Engineer: The target is a RelE/ParE family toxin from a type II toxin-antitoxin system of Bacillota. Its sequence is: MRVQWRSSAIKSLLELDNWRASLELPSIAGYLKNTIHSYFEQQDFSVYIPGRHVLIRNLPVDLRMVLISVGKSDPYKVFYRIVDNSIEIFLIRHPNQRPL

The starting design is an 89-residue minibinder: QDDEIITESEFLALLRENYRQQISRLRERIESRGISRSTLENIANDVQDQYDQMEAYRRSADDDLDEIIEDILELLEEFLEFLQRAANQ

In silico complex, binder last:
Amino acid sequence: MRVQWRSSAIKSLLELDNWRASLELPSIAGYLKNTIHSYFEQQDFSVYIPGRHVLIRNLPVDLRMVLISVGKSDPYKVFYRIVDNSIEIFLIRHPNQRPL
Amino acid sequence: QDDEIITESEFLALLRENYRQQISRLRERIESRGISRSTLENIANDVQDQYDQMEAYRRSADDDLDEIIEDILELLEEFLEFLQRAANQ
Repeated sequence: MRVQWRSSAIKSLLELDNWRASLELPSIAGYLKNTIHSYFEQQDFSVYIPGRHVLIRNLPVDLRMVLISVGKSDPYKVFYRIVDNSIEIFLIRHPNQRPL
Repeated sequence: QDDEIITESEFLALLRENYRQQISRLRERIESRGISRSTLENIANDVQDQYDQMEAYRRSADDDLDEIIEDILELLEEFLEFLQRAANQ
């Protein structure tokens, strides 16, 4: 399936990097983008749809949340939906960021 | 919902500017304060991983993205050289 990025997803990656900068950590947004893209390219959606359904106010009702690991210890929450044979990515969150 | 689809080129351009800003910020911090050798080495390892992943991504990316990707790789490479020099001080 083709991976498509919503502007909300890009905004959340940039906000994540600003949060990391306050902790004196280097940027990770590019690494996450590429990791997420590779993750979804490797999936066979005719066999398995990863993640669980979630309801987030002001976002589509058909979102799923999947955990995607970067390195050994920090899985990120990735919020997506499937539309017309495409994967639309809406939001990326670190588990230590405040809930929406 | 005022959300819209962003092109890969627009995404990479935003990431390039984000890399530029965050590298500049962290470099200034390192130059103005003592940062431990182990912390500098950890940062360098992370940046090396990001370089390697971006290079791997380039192999599957559309050719019209080559310039933006090369710009990002150059930013990461220059920062790696800086980190390695700083860690050897």

Where does it sit?

Analyst: The site runs from the target's strand at Gln4 and Trp5, along a helix bearing Ile10, through a loop from Glu24 to Ile28, and onto a helix bearing Gly30, Tyr31 and Lys33. The binder covers it with its N-terminal loop and first two helices. All structures and binding outcomes here are a model's predictions, not laboratory measurements.

Engineer: What happens with lysine in place of Arg25 in the binder's first helix, and threonine in place of Gln53 in its second?

Analyst: Computed binding stays about level. Position 25 only grazes the target either way. Threonine keeps contact with the target's Tyr31 and Asn34 but loses glutamine's hydrogen bonds to Thr35 and the Tyr31 backbone. The starting design remains the running best.

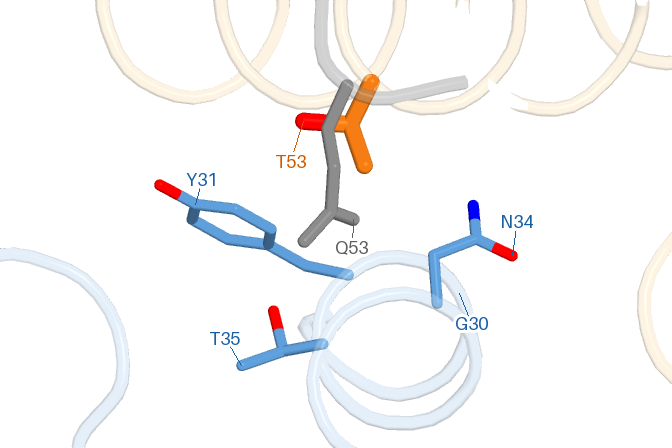
Threonine (orange) in place of Gln53 (gray), with the target's Tyr31, Asn34 and Thr35 in blue. These views use one predicted model apiece and draw its polar contacts as dashes; the description keeps to bonds found in a majority of the models.

Engineer: And proline in place of Glu8, with asparagine in place of Gln50?

Analyst: Computed binding goes down. Glu8, in the first helix, forms a salt bridge with the target's Lys33, while Gln50, in the second, hydrogen bonds to the target's Ser27 backbone and lies against Tyr31. The variant has no reliable placement. Proline removes a charge and asparagine shortens the reach, so either could be responsible.

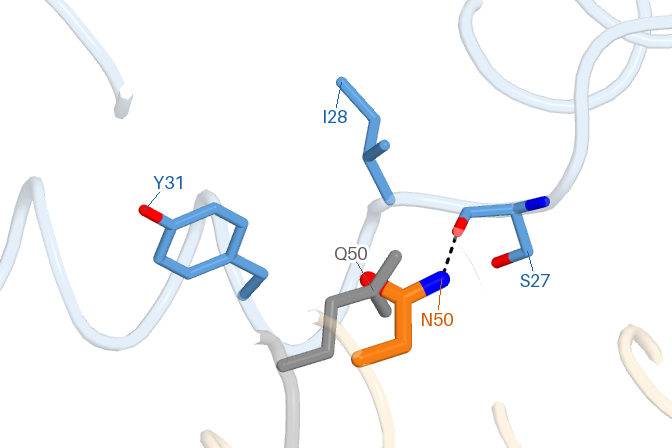
Asparagine in place of Gln50, beside the target's Ser27, Ile28 and Tyr31.

Engineer: What about aspartate in place of both Glu4 and Leu15?

Analyst: That variant is less likely to bind, by the model. Glu4, in the loop, bonds through its backbone to the target's Ser7. Leu15, in the first helix, covers the target's Ala29, Gly30 and Lys33. The new contacts are uncertain, but burying a carboxylate where leucine sits is plausibly costly.

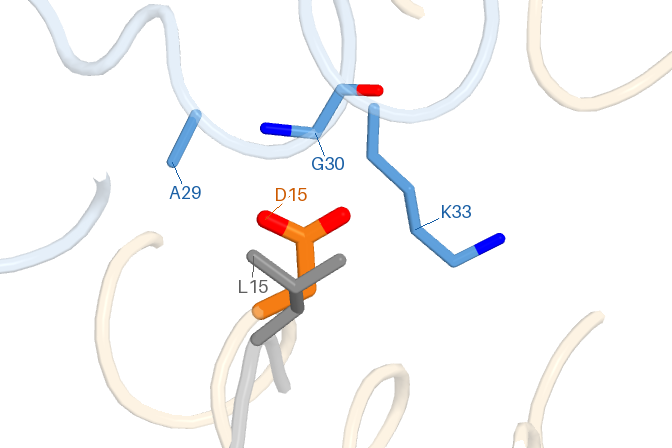
Aspartate in place of Leu15, overlaid on the earlier design's pose by the target's Ala29, Gly30 and Lys33.

Engineer: And arginine in place of Leu15, alone?

Analyst: Computed binding drops, and the model cannot settle on an arrangement. This isolates position 15. The patch around the target's Ala29 and Gly30 probably suits a compact nonpolar side chain, and arginine would also bring positive charge toward the target's Lys33.

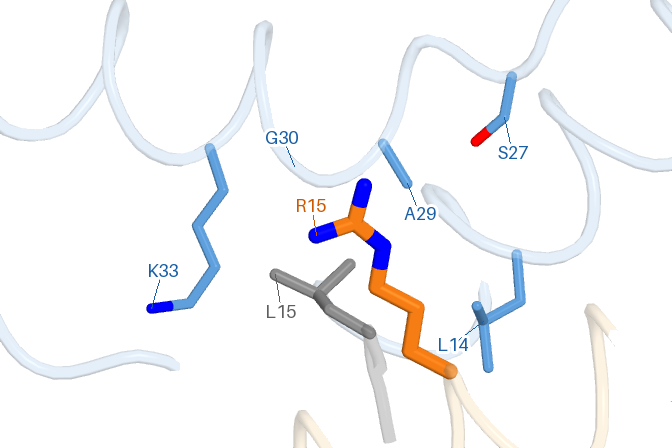
Arginine in place of Leu15, with the target's Ala29, Gly30 and Lys33.

Engineer: Suppose arginine in place of Leu15 comes with leucine in place of Asp3?

Analyst: Computed binding again falls below the running best. Asp3, in the loop, rests against the target's Arg6 and hydrogen bonds to Ser7 and Ser8 at the start of a helix. Leucine's side chain cannot make such bonds, though with an uncertain pose and arginine also present, its own cost is unknown.

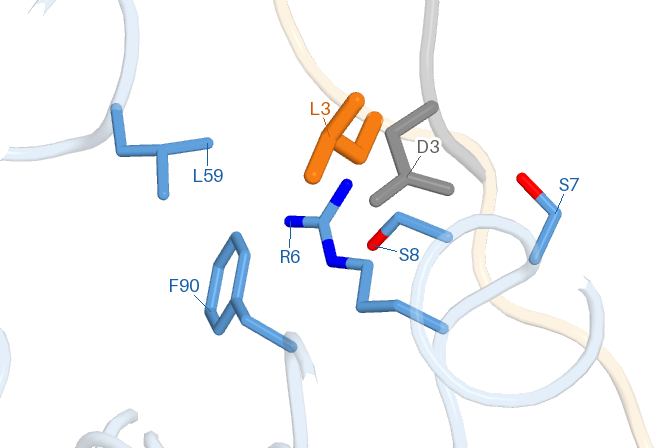
Leucine in place of Asp3, near the target's Arg6, Ser7 and Ser8.

Engineer: How does aspartate in place of Gln50 fare?

Analyst: By the model, it is less likely to bind, and no dependable complex emerges. Aspartate is shorter and lacks glutamine's amide donor, so it may fail to reach the target's Ser27 backbone and Tyr31. A need for length would also fit the asparagine variant.

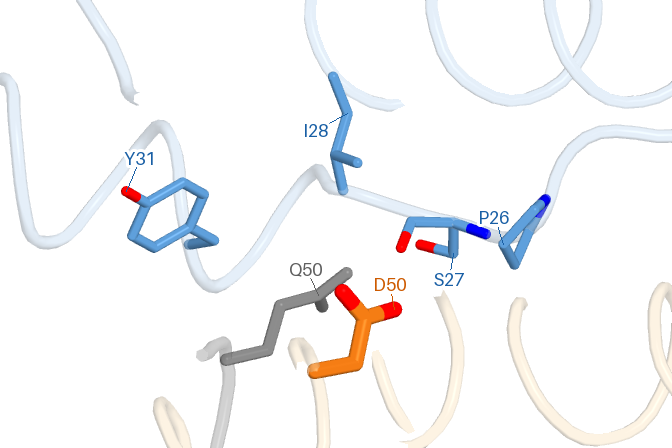
Aspartate in place of Gln50, with the target's Pro26, Ser27 and Tyr31.

Engineer: What about leucine in place of Ile6, in the loop?

Analyst: Computed binding goes down. Ile6 pairs backbone to backbone with the target's Trp5 and nestles against Ser7 and Ile10. Leucine is similarly hydrophobic, yet leaves the binder's position unresolved. Isoleucine's branching near the backbone may favor both the extended chain and the local fit.

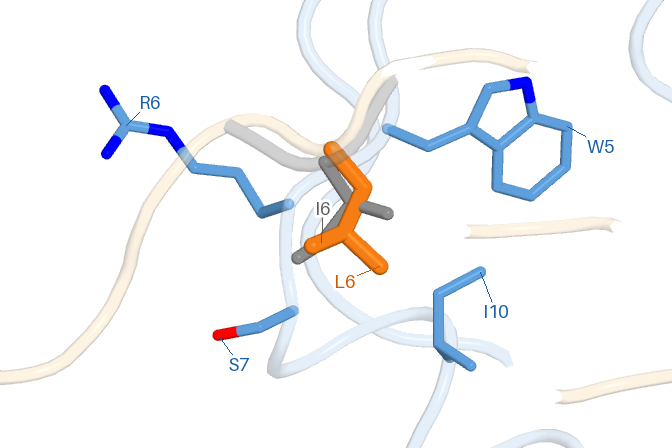
Leucine in place of Ile6, beside the target's Trp5, Ser7 and Ile10.

Engineer: And phenylalanine in place of Tyr19, with leucine in place of Gln22, both in the first helix?

Analyst: The pair lowers computed binding. Tyr19 lies over the target's Ser27 and Gly30, and Gln22 touches that serine while hydrogen bonding to the target's Asn18. Both changes strip polar groups from a partly polar area, a possible cause, but the variant's geometry is too uncertain to tell.

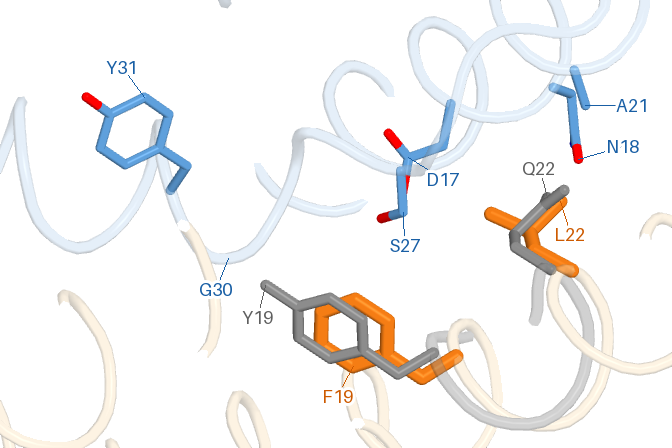
Leucine in place of Gln22 and phenylalanine in place of Tyr19, near the target's Asn18, Ser27 and Gly30.

Engineer: In the same helix, what of tyrosine in place of Phe11 and leucine in place of Arg33?

Analyst: The model finds this less likely to bind and cannot place it reliably. Phe11 sits among the target's Trp5, Ile10, Leu13 and Lys33, largely nonpolar surroundings where a hydroxyl may be unwelcome. Leucine also cannot reproduce Arg33's salt bridge to the target's Glu24.

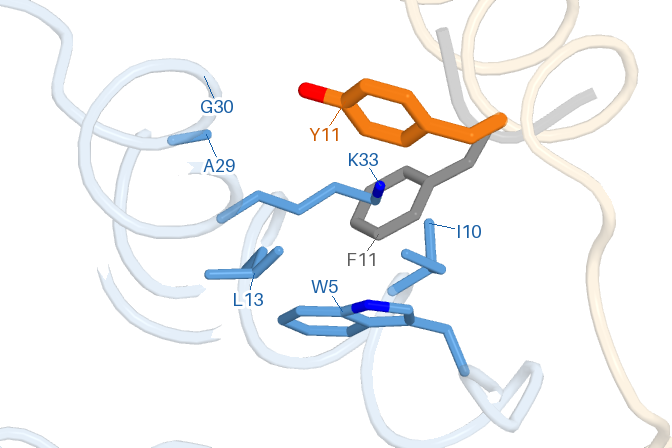
Tyrosine in place of Phe11, among the target's Trp5, Ile10, Leu13 and Lys33.

Engineer: And threonine in place of Glu8, with phenylalanine in place of Leu15?

Analyst: Computed binding declines, with no trustworthy pose. Threonine lacks the charge for Glu8's salt bridge to the target's Lys33, and phenylalanine may be too bulky for leucine's spot over the target's Ala29 and Gly30. The two effects cannot be separated.

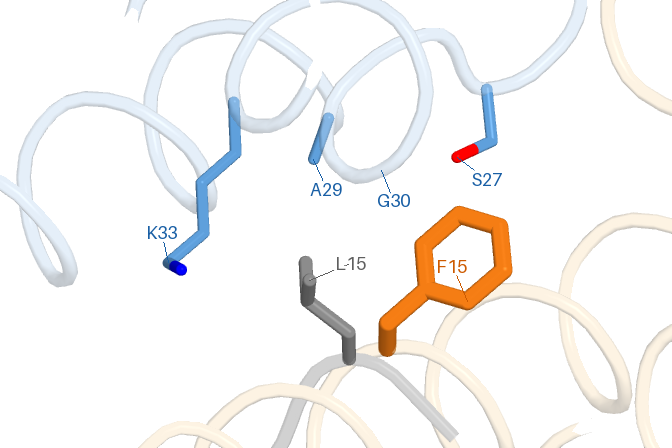
Phenylalanine in place of Leu15, by the target's Ala29, Gly30 and Lys33.

Engineer: What about alanine in place of Ser32 and arginine in place of Thr39?

Analyst: Computed binding goes up sharply, and both changes enter the running best. Position 32, in the first helix, makes no lasting contact with the target before or after. Neither does Thr39, in the second, but arginine there forms a salt bridge with the target's Glu24 and hydrogen bonds to the backbone of Leu23 and Glu24. Its long, positive side chain seems to suit that acidic loop, although the pairing leaves each change's share unknown.

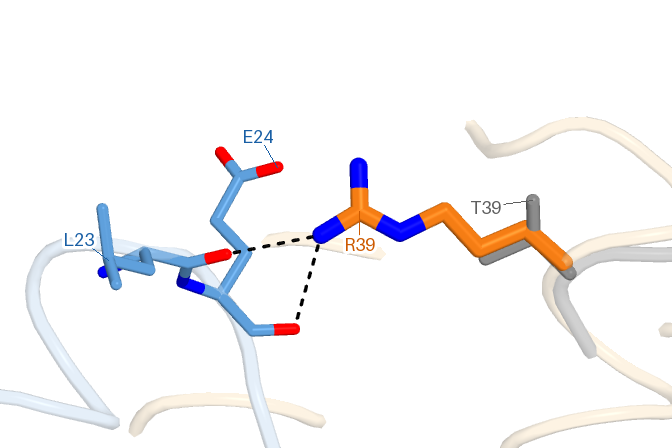
Arginine in place of Thr39, with the target's Leu23 and Glu24.

Engineer: On that design, what do leucine in place of Gln22 and tryptophan in place of Tyr57 do?

Analyst: They make it far less likely to bind, by the model, and its placement becomes unclear. Gln22 touches the target's Asp17 and Ser27 and hydrogen bonds to its Asn18, while Tyr57, in the second helix, leans on the target's Asn34. Both variants with Leu22 fall, suggesting a need for a polar side chain there, but neither isolates it, and tryptophan's bulk could also matter.

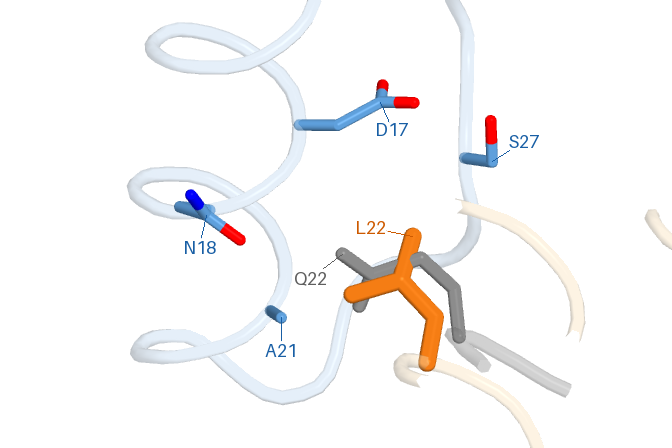
Leucine in place of Gln22, near the target's Asp17, Asn18 and Ser27.

Engineer: And glutamine in place of Arg25, with glutamate in place of Val47?

Analyst: Computed binding goes down. Arg25 only brushes the target's Ala21, and glutamine holds no contact. Val47, in the second helix, has no consistent partner on the target, and glutamate just grazes its Pro26. These marginal contacts do not explain the drop.

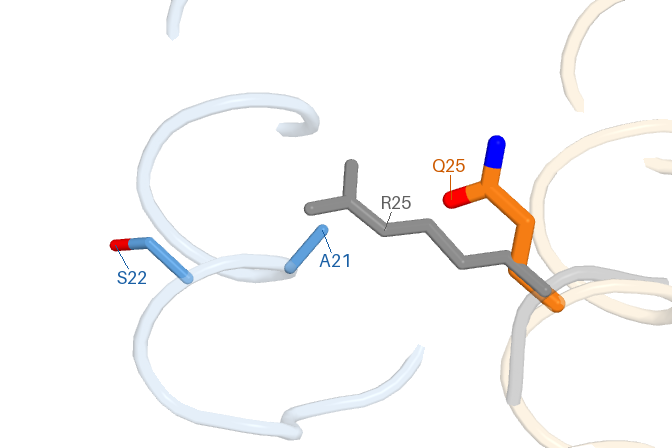
Glutamine in place of Arg25, near the target's Ala21 and Ser22.

Engineer: How about alanine in place of Ile6 and tryptophan in place of Phe11?

Analyst: Computed binding falls steeply. Alanine keeps the backbone bond to the target's Trp5 but loses isoleucine's contact with Ser7 and Ile10. Tryptophan leaves the target's Trp5 and spreads onto Ala29 and Gly30, which the binder's Leu15 no longer touches. Asp3 also loses a hydrogen bond to the target's Ser7. Shrinking one side chain and enlarging another apparently upsets a closely fitted hydrophobic cluster.

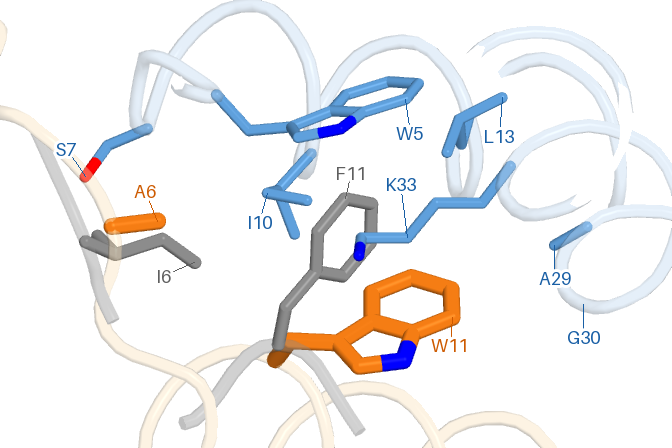
Tryptophan in place of Phe11 and alanine in place of Ile6, with the target's Trp5, Ile10, Ala29 and Gly30.

Engineer: What does lysine in place of Arg29 do, in the first helix?

Analyst: Computed binding is essentially unchanged, and the running best keeps arginine. Lysine still lies against the target's Glu24 but loses the salt bridge. That bridge may be dispensable, perhaps because the binder's Arg39 engages the same glutamate.

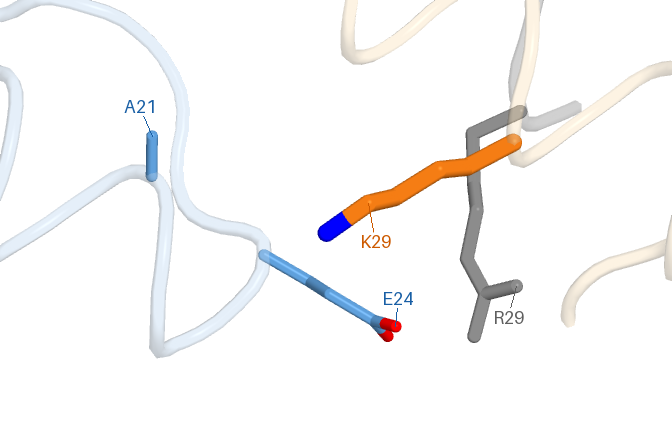
Lysine in place of Arg29, beside the target's Ala21 and Glu24.

Engineer: And alanine in place of Glu4, with arginine in place of Tyr57?

Analyst: This variant is less likely to bind, by the model. Alanine keeps the backbone pairing with the target's Ser7 but loses another hydrogen bond to it. Arginine bonds to the target's Asn34, yet puts positive charge close to Lys33. The binder's Phe11 also shifts from the target's Trp5 and Leu13 toward Gly30, and Leu15 loses touch with the target's Ala29. Repulsion and disturbed packing are both plausible causes.

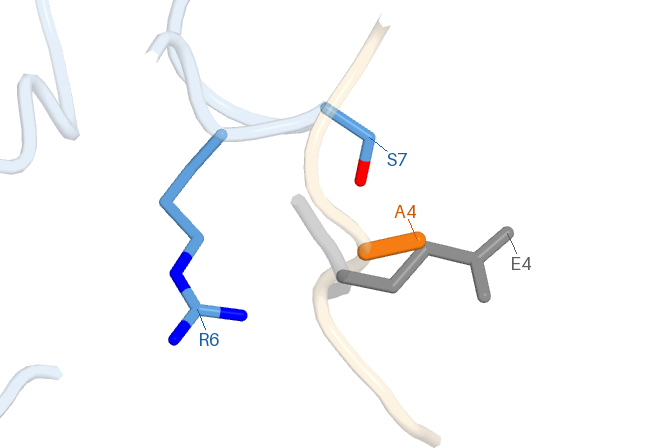
Alanine in place of Glu4, with the target's Arg6 and Ser7.

Engineer: What about asparagine in place of Asp3 and phenylalanine in place of Met54?

Analyst: Computed binding goes up, and both join the running best. Asparagine preserves the hydrogen bonds to the target's Arg6, Ser7 and Ser8 while adding close contact with Ser8 and Phe90. In the second helix, Met54 hardly reaches the target's Asn34, whereas phenylalanine settles onto its Gly30. Glycine has no side chain, which probably leaves room for a flat ring. Either change, or both, could supply the gain.

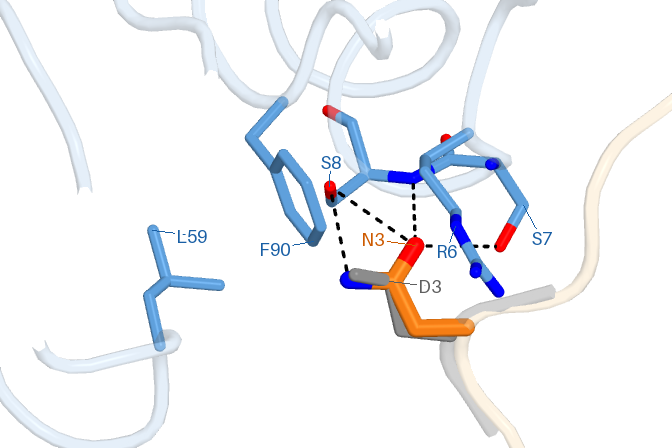
Asparagine in place of Asp3, with the target's Arg6, Ser7, Ser8 and Phe90.

Engineer: And isoleucine in place of Asp49, in the second helix?

Analyst: By the model, it is more likely to bind, and it becomes the running best. Both side chains lie against the target's Tyr31, but a nonpolar one is probably a better partner for the ring than a carboxylate. The gain comes despite the binder's Gln53 losing a hydrogen bond to the target's Asn34.

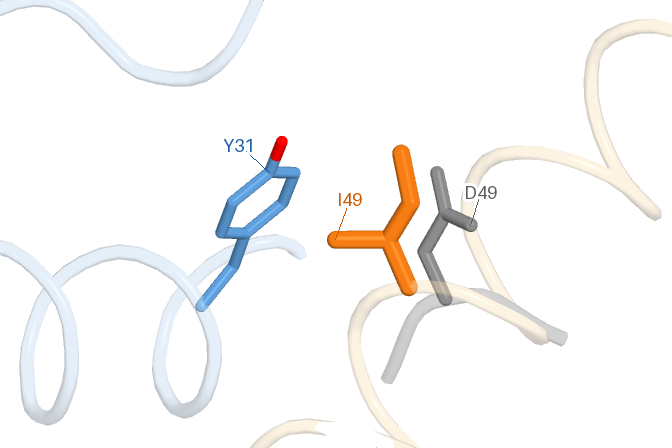
Isoleucine in place of Asp49, beside the target's Tyr31.

Engineer: How does threonine in place of Gln53 fare by itself on that design?

Analyst: Computed binding goes down, so glutamine stays. Threonine still touches the target's Tyr31 and Asn34 but loses the hydrogen bond to Thr35, presumably for lack of reach. The same change alongside Lys25 leaves the starting design about level, so its cost seems to depend on the rest of the binder.

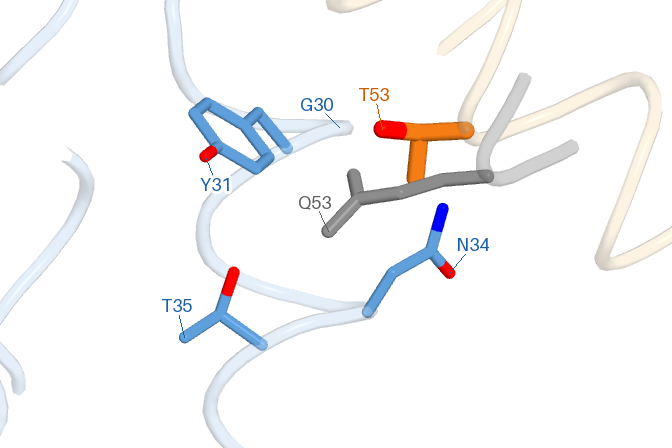
Threonine in place of Gln53, with the target's Tyr31, Asn34 and Thr35.

Engineer: Which design is best overall?

Analyst: The one carrying Asn3, Ala32, Arg39, Ile49 and Phe54. Its computed binding is far above the start's, and the model is confident in its interface. Its sequence is: QDNEIITESEFLALLRENYRQQISRLRERIEARGISRSRLENIANDVQIQYDQFEAYRRSADDDLDEIIEDILELLEEFLEFLQRAANQ

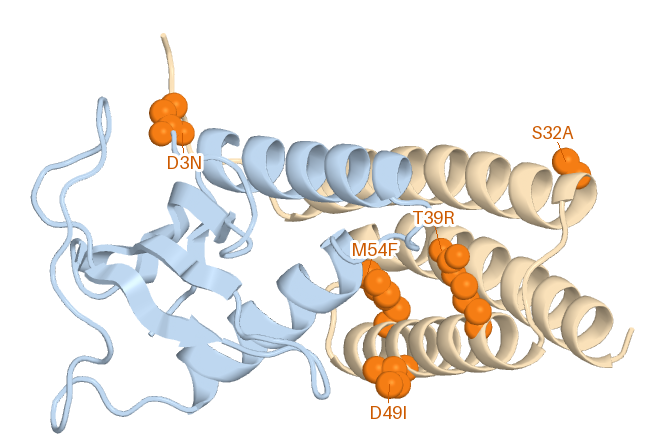
The whole final complex, with the target pale blue, the binder pale orange and side chains that differ from the start as orange spheres.

Engineer: What does this target want from a binder?

Analyst: The predictions favor a loop that pairs backbone to backbone with the target's Trp5 and Ser7, with a small polar side chain such as Asn3 bonding to the target's Ser7 and Ser8. Beside it they favor a snug hydrophobic cluster of the binder's Ile6, Phe11 and Leu15, flanked by Glu8 opposite the target's Lys33.

Farther along, they favor glutamines at binder positions 22, 50 and 53, long enough to hydrogen bond to the target's Asn18, Ser27 and Thr35. A long, positive side chain at 39 facing the target's Glu24, a nonpolar one at 49 on Tyr31, and a ring at 54 over Gly30 all accompany gains, though only position 49 is tested alone.

They argue against charge at 15, reshaping the side chain at 6, and shortening those at 50 or 53. Paired changes also suggest avoiding larger rings at 11, leucine at 22, and positive charge near the target's Lys33.